Substitutions in a minibinder against the bacterial ATP synthase epsilon subunit

A proline in a loop, flanked by strands bearing a tyrosine and several aliphatic side chains, marks this site on the epsilon subunit of bacterial F0F1 ATP synthase. All structures and binding outcomes here were computational estimates, and none was measured.

Target sequence: MSDFFDLTIYSPEDIIFNNQAVELNATNSVGDFGILPGHTFFSSNIISCNLTFKSKEGTLKKYKVGPGLISVKSDKVIVVLETAENINI

Starting binder, 91 residues: MVEFVDEYEIGNFTFRLYKLDDNLYMLFGKSKKGESVSFLFEYDEDDDGVEIVLKSVTKEGTVEFVFKVVDNEIELVSGDGDDYEFSKKNQ

In silico complex, binder last:
């Protein structure tokens, strides 16, 4: 049973997150989607949206993001974003 | 660390290339009309001499890049767009 996936989120300015996570939610051109541990291979665009993820410690993170991409392979998730602004309020 | 590598202009698009890790890159394009094009690509350490072709059909036309893996880095081989003049920052 997979408990976590590896999540790395990049922007041009920084690496926003690089650790294990238990879920991620975002939006692509066809709708909202979510990633859980054990997710099948998946690649998609990300449109401007609110992107959320929960770290392995259970901390919920929320970002207002610009366009980008997500790649999911064997519990390794890479997200690249043109812009990202933390909105955890 | 995310490292800015180069910038290209193809027609109305400005593309910016970033190195994310030793073998991992992202390429972001934004047009003057607000259209976005993104690429994420990587290669293996034994891919020296391999060409990486990135192509997207956009509302403003087709864009294509060809990069070549040289000495565990990438070199731009070509960039093209249907109605565009290409320019390179590092030529």

At the start, binder V2, Y18, M26 and F28 surrounded that proline, target P12. Binder V2, L20 and L24 touched target Y10, while M26 and F28 also covered target V80. Binder K30 formed a salt bridge with target E82, S36 hydrogen-bonded to it and touched target P67, and S38 rested on target L69. Each trial modified the incumbent, the best design up to that point.

Trial 1. V2Y+K30W+S36M was predicted to bind about as well as the starting design, which remained the incumbent. The binder took a different pose. In its N-terminal loop, Y2 kept the valine's contacts with target Y10 and P12, added S11, V80 and L81, and hydrogen-bonded to the L81 backbone. Both polar links to target E82 disappeared: W30 found no steady partner, and M36 moved to target S43, S44 and N45. The gains and losses may have cancelled.

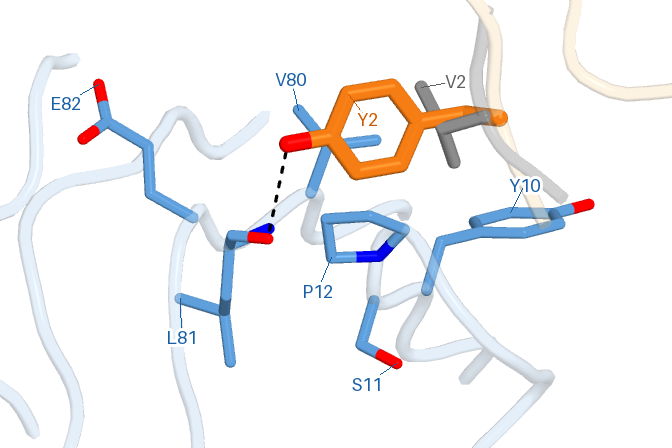
V2Y near target Y10, P12, V80 and L81, with the old binder laid onto the new pose; the old side chain is gray, the new one orange and target residues blue. The close-ups each come from a single predicted structure, whose polar contacts are dashed; the description keeps to bonds found in a majority of the models.

Trial 2. T14I+F28L+S38A was predicted to bind better and became the incumbent. On binder strand 4, A38 touched target G68 as well as L69, and a methyl group plausibly suited that nonpolar spot better than a hydroxyl. On strand 3, L28 kept target P12 and E82 but gave up the phenylalanine's contacts with V80 and L81. Binder position 14 had no steady contact before or after. No substitution could be credited alone.

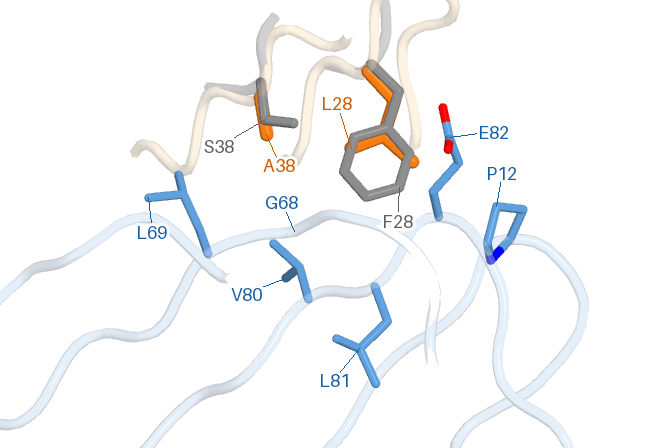
F28L and S38A with target P12, G68, L69, V80, L81 and E82.

Trial 3. M1K+K30R+F41I was superior by the score, and all three substitutions were carried forward. Binder R30, on strand 3, preserved the salt bridge to target E82, with a guanidinium group that can offer a carboxylate more hydrogen bonds than lysine can. Binder K1, like the methionine, only grazed target I15, and position 41 still lacked a steady contact. Elsewhere, binder L24 reached target I78 and binder E42 paired with target K76, suggesting that the sheet had settled more fully onto the site.

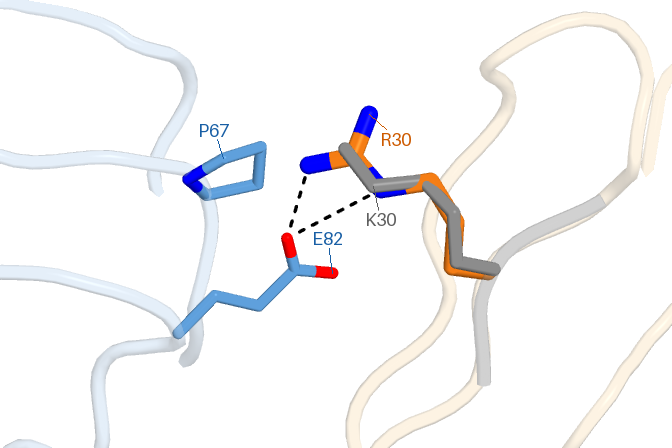
K30R beside target P67 and E82.

Trial 4. With A38G+L40S+E42Q, predicted binding was far worse, and the incumbent stayed. All three positions lay on binder strand 4, where A38 had touched target G68 and L69, L40 had covered I78, and E42 had paired with K76. The variant could not be placed reliably. Removing two nonpolar side chains and a charge probably left this strand little to grip with.

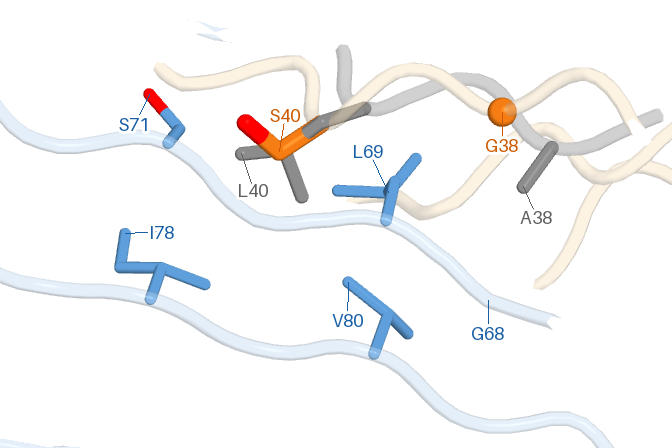
L40S and A38G with target G68, L69, I78 and V80.

Trial 5. Y18F+L24V+A38R was far inferior by the score and yielded no dependable pose. The first two substitutions were modest, removing a hydroxyl from the binder ring on target P12 and shortening the side chain between target Y10 and I78. The third put a long, charged residue where alanine had met target G68 and L69. Crowding there was plausible but could not be separated from the other changes.

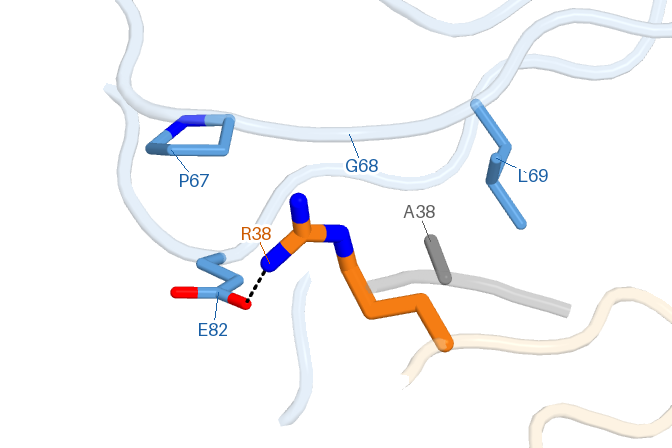
A38R near target P67, G68, L69 and E82.

Trial 6. Y18M+R30Q+A38T was predicted to bind far worse than the incumbent. Binder M18 still touched target P12, but Q30 replaced the salt bridge to target E82 with a neutral hydrogen bond, and the branched T38 kept target L69 while losing G68. Binder M26, L28 and S36 lost target S11, P12 and P67, respectively. New contacts from binder V2 to target E13 and from binder E42 to target K73 apparently did not compensate for the looser centre.

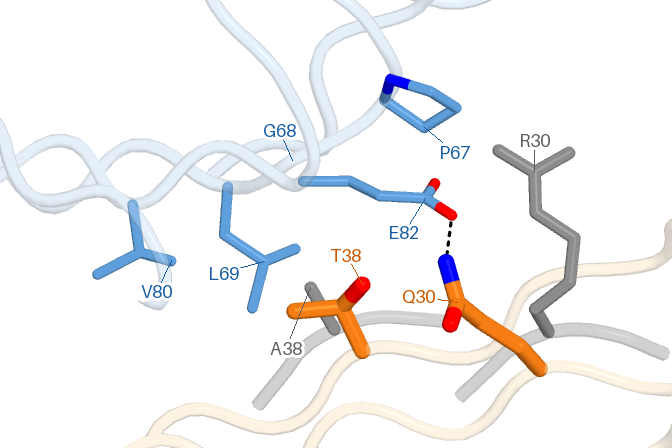
A38T and R30Q with target G68, L69 and E82.

Trial 7. For Y18A+L40F+E42K, the prediction was much poorer binding, with no trustworthy pose. Alanine removed the binder ring that had lain on target P12, and phenylalanine added bulk over target I78. Lysine put a positive charge where binder E42 had paired with target K76, likely turning attraction into repulsion.

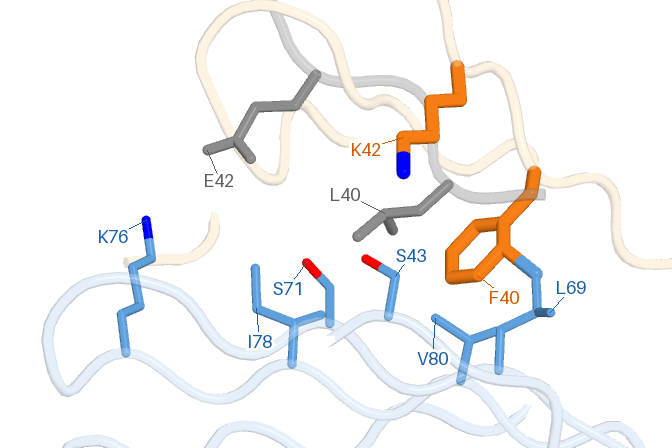
L40F and E42K near target S71, K76, I78 and V80.

Trial 8. L20Y+A38R+E42R came out far inferior by the score, despite many new contacts in a shifted pose. Binder Y20 added target V80 to Y10. Binder R38 traded target G68 for P67 and a salt bridge to E82, while R42 left target K76 for S71 and I78. Binder D21 hydrogen-bonded to target Y10, and binder V2 to the target P12 backbone. However, binder Y18 and M26 both came off P12, and M26 also lost target S11, suggesting that the original packing mattered more than the added polar bonds.

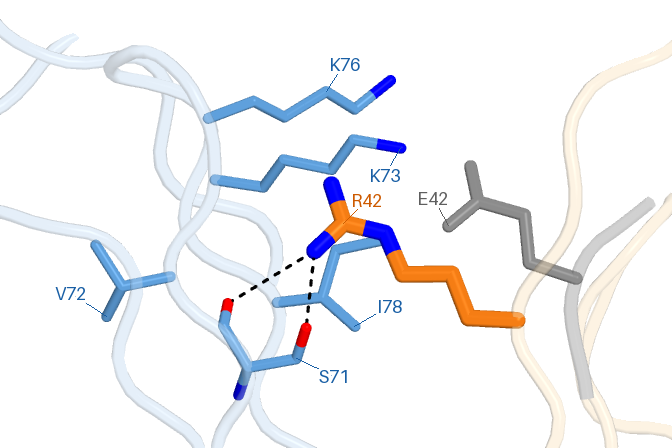
E42R among target S71, K73, K76 and I78.

Trial 9. V2A+M26H+L40W was predicted to bind much worse, and its placement was uncertain. Alanine shortened the binder loop residue that in the incumbent touched target P12 and D14. Histidine put a rigid, polar ring where flexible M26 had spanned target S11, P12 and V80, and tryptophan greatly enlarged the residue over target I78. Either ring could have disturbed the fit.

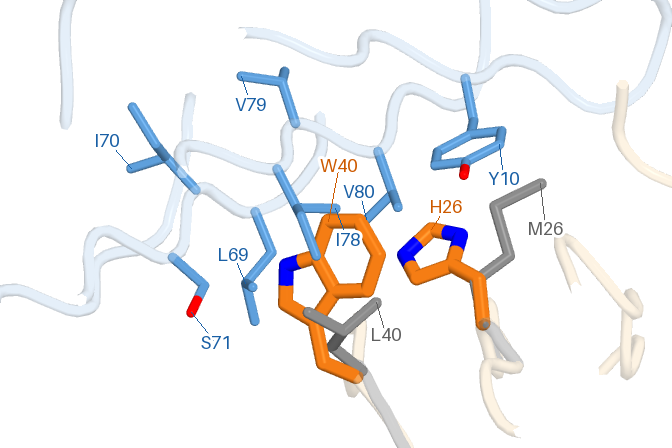
L40W and M26H near target Y10, L69, I78 and V80, with the variant laid onto the earlier design's pose.

Trial 10. By the score, L20W+M26W+S36L fell far below the incumbent. No reliable pose emerged. Two bulky indoles replaced the binder side chains on target Y10 and on S11, P12 and V80, perhaps more than that surface could accommodate. Leucine at binder position 36 also removed the hydroxyl that had bonded to target E82.

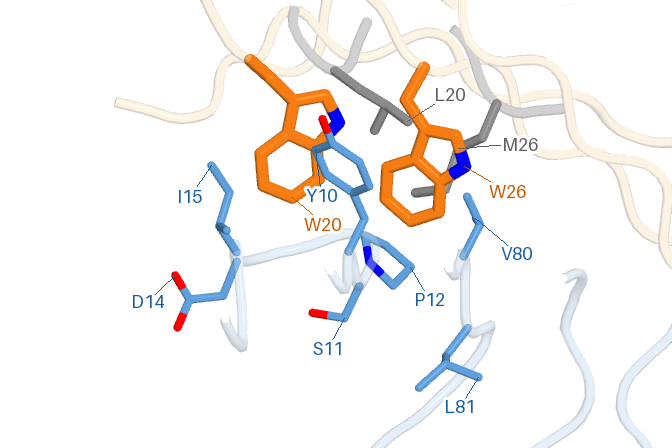
M26W and L20W with target Y10, S11, P12 and V80.

Trial 11. K1V+L20W+R30H was also expected to bind far worse, with no well-defined pose. Binder K1 had only brushed target I15, so the other substitutions seemed likelier causes. Tryptophan again replaced the leucine on target Y10, and histidine, shorter than arginine and mostly neutral, was a poor candidate for a salt bridge to target E82.

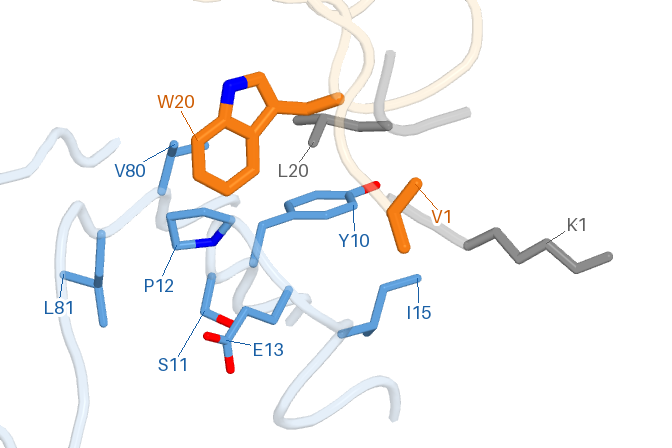
L20W and K1V near target Y10, P12 and I15.

Trial 12. L24Q+R30N+L40Y proved far inferior by the score and could not be placed with confidence. Both binder leucines on target I78, one of which also touched Y10, gave way to side chains with polar ends, which are costly to bury without partners. Asparagine lacked the reach and charge that arginine had offered target E82.

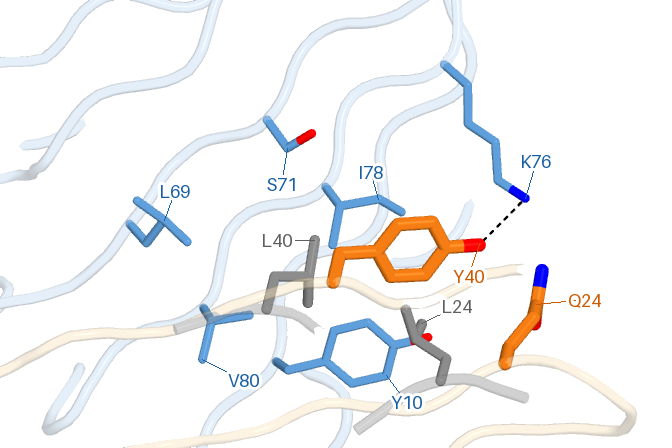
L40Y and L24Q with target Y10, K76, I78 and V80.

Trial 13. Predicted binding dropped sharply with L20Y+L24R+E42Y, and no convincing pose was found. Both binder leucines on target Y10 were replaced, and the charge facing target K76 was removed. Arginine at binder position 24 probably suited the nonpolar patch around target I78 poorly, particularly with the positive K76 nearby.

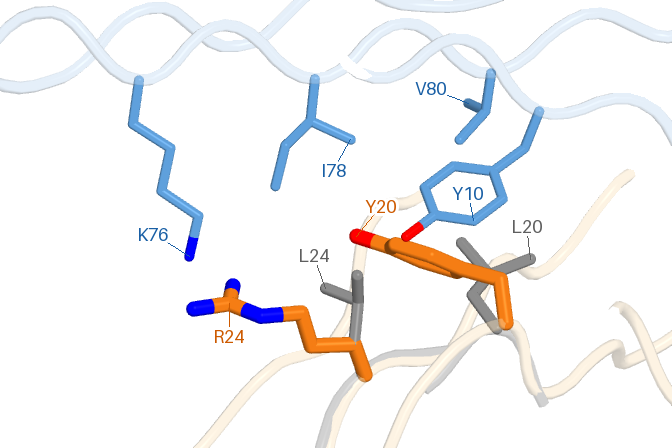
L20Y and L24R near target Y10, K76, I78 and V80, with the variant laid onto the earlier design's pose.

Trial 14. V2F+L20V+S36T was predicted to bind far worse. In a shifted pose, binder F2 kept target P12 and traded D14 for S11 and V80, V20 touched target Y10 and V80, and T36 lost the serine's contacts with target P67 and E82. As in trial 8, binder D21 gained target Y10 and the N-terminus, here K1, bonded to the target P12 backbone, while binder Y18 and M26 lost their packing on that proline. A smaller and a larger residue at binder position 20 had thus accompanied similar shifts, so bulk alone seemed an insufficient explanation.

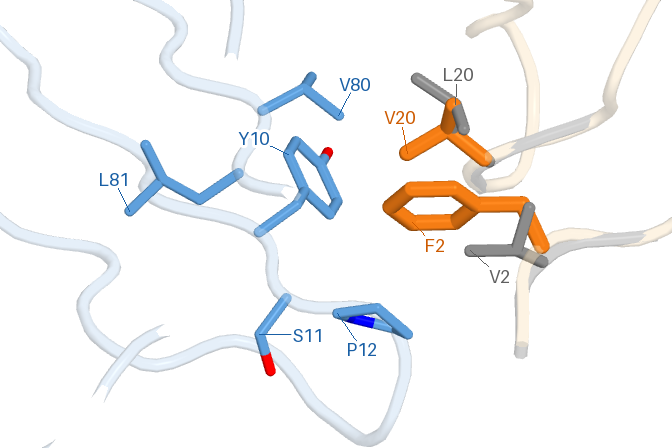
V2F and L20V with target Y10, S11, P12 and V80, with the old binder laid onto the new pose.

Trial 15. K1P+L20F+F39Y scored as far inferior, without a credible pose. Binder K1 and F39 had made only glancing contact with target I15 and L69, respectively. That cast suspicion on exchanging the leucine on target Y10 for a flat ring, although an effect of the other substitutions on the binder's own structure remained possible.

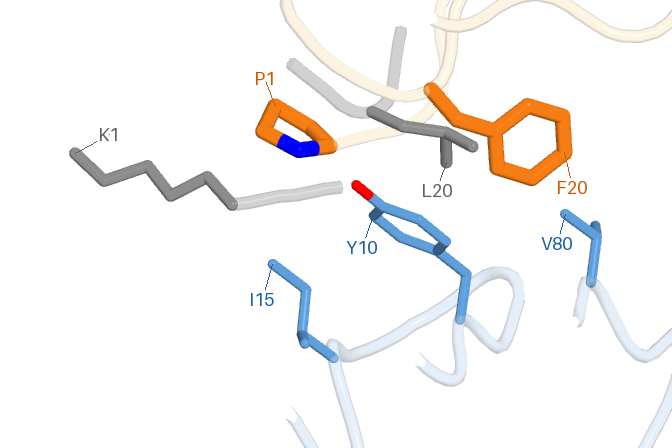
L20F and K1P near target Y10, I15 and V80.

Trial 16. Y18Q+M26T+R30M was modelled as binding far worse, and the complex was left unresolved. Two nonpolar binder surfaces on target P12, the tyrosine ring and the methionine chain, became polar, and threonine probably lacked the reach to cover target S11 and V80 as well. Methionine at binder position 30 offered no charge to target E82.

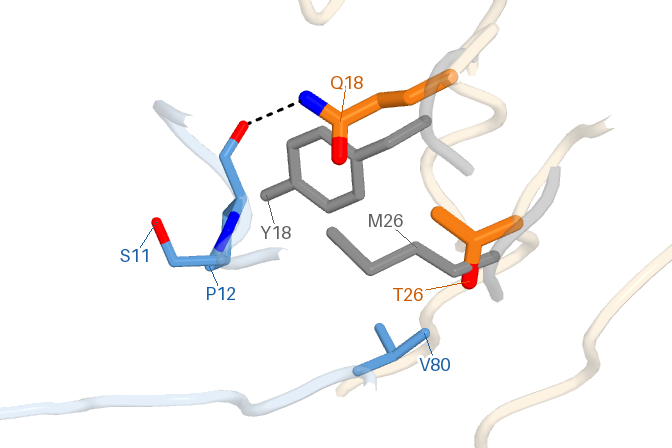
M26T and Y18Q with target S11, P12 and V80.

Trial 17. L24A+D48L+F65L was predicted to bind worse, though less drastically, and was not kept. Binder A24 lost both of the leucine's contacts, with target Y10 and I78. Binder positions 48, in a loop, and 65, on strand 6, had no steady target contact before or after. The lost packing was the simplest explanation, but indirect effects through the fold could not be excluded.

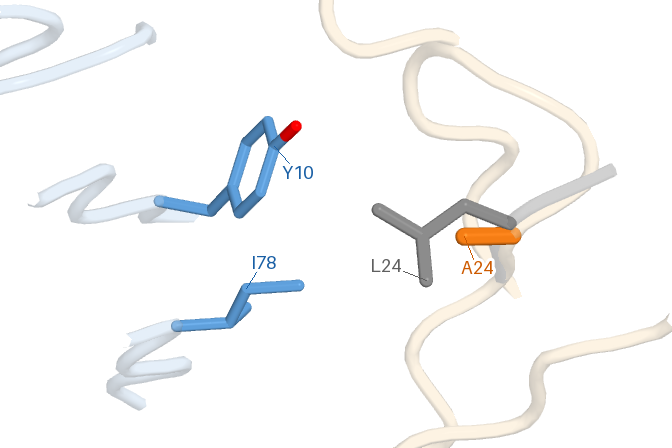
L24A with target Y10 and I78.

The best design overall came from trial 3 and carried M1K+T14I+F28L+K30R+S38A+F41I. It was predicted to bind far better than the starting design, with a confidently modelled interface.

Final binder: KVEFVDEYEIGNFIFRLYKLDDNLYMLLGRSKKGESVAFLIEYDEDDDGVEIVLKSVTKEGTVEFVFKVVDNEIELVSGDGDDYEFSKKNQ

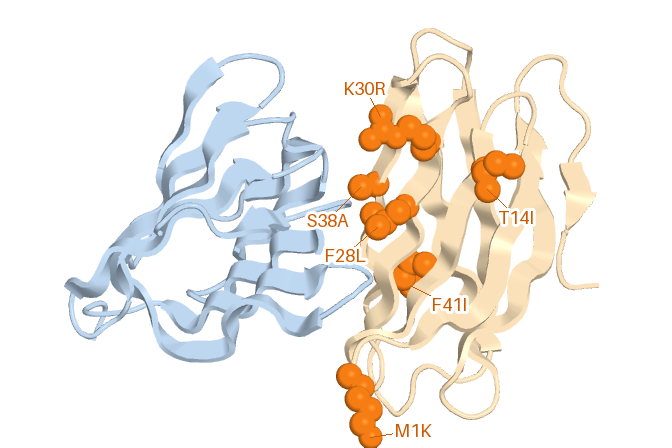
The whole final complex, with the target pale blue, the binder pale orange and side chains that differ from the start as orange spheres.

Because substitutions always came in threes, the preferences at individual positions remained inferences. The predictions favored a nonpolar centre, with binder V2, Y18, M26 and L28 around target P12, and the flexible M26 extending to target S11 and V80. They favored leucines at binder positions 20, 24 and 40 to cover target Y10 and I78, and a small alanine at 38 against target G68 and L69. At the edges, they favored complementary polar groups: binder R30 and the S36 hydroxyl for target E82, and acidic binder E42 for target K76.

The predictions disfavored variants with larger, smaller or polar replacements for those three leucines, rings or threonine at binder position 26, and glycine, threonine or arginine at 38. Variants that gave up either salt bridge never improved on the incumbent, and extra contacts did not help when binder Y18 and M26 were drawn off target P12.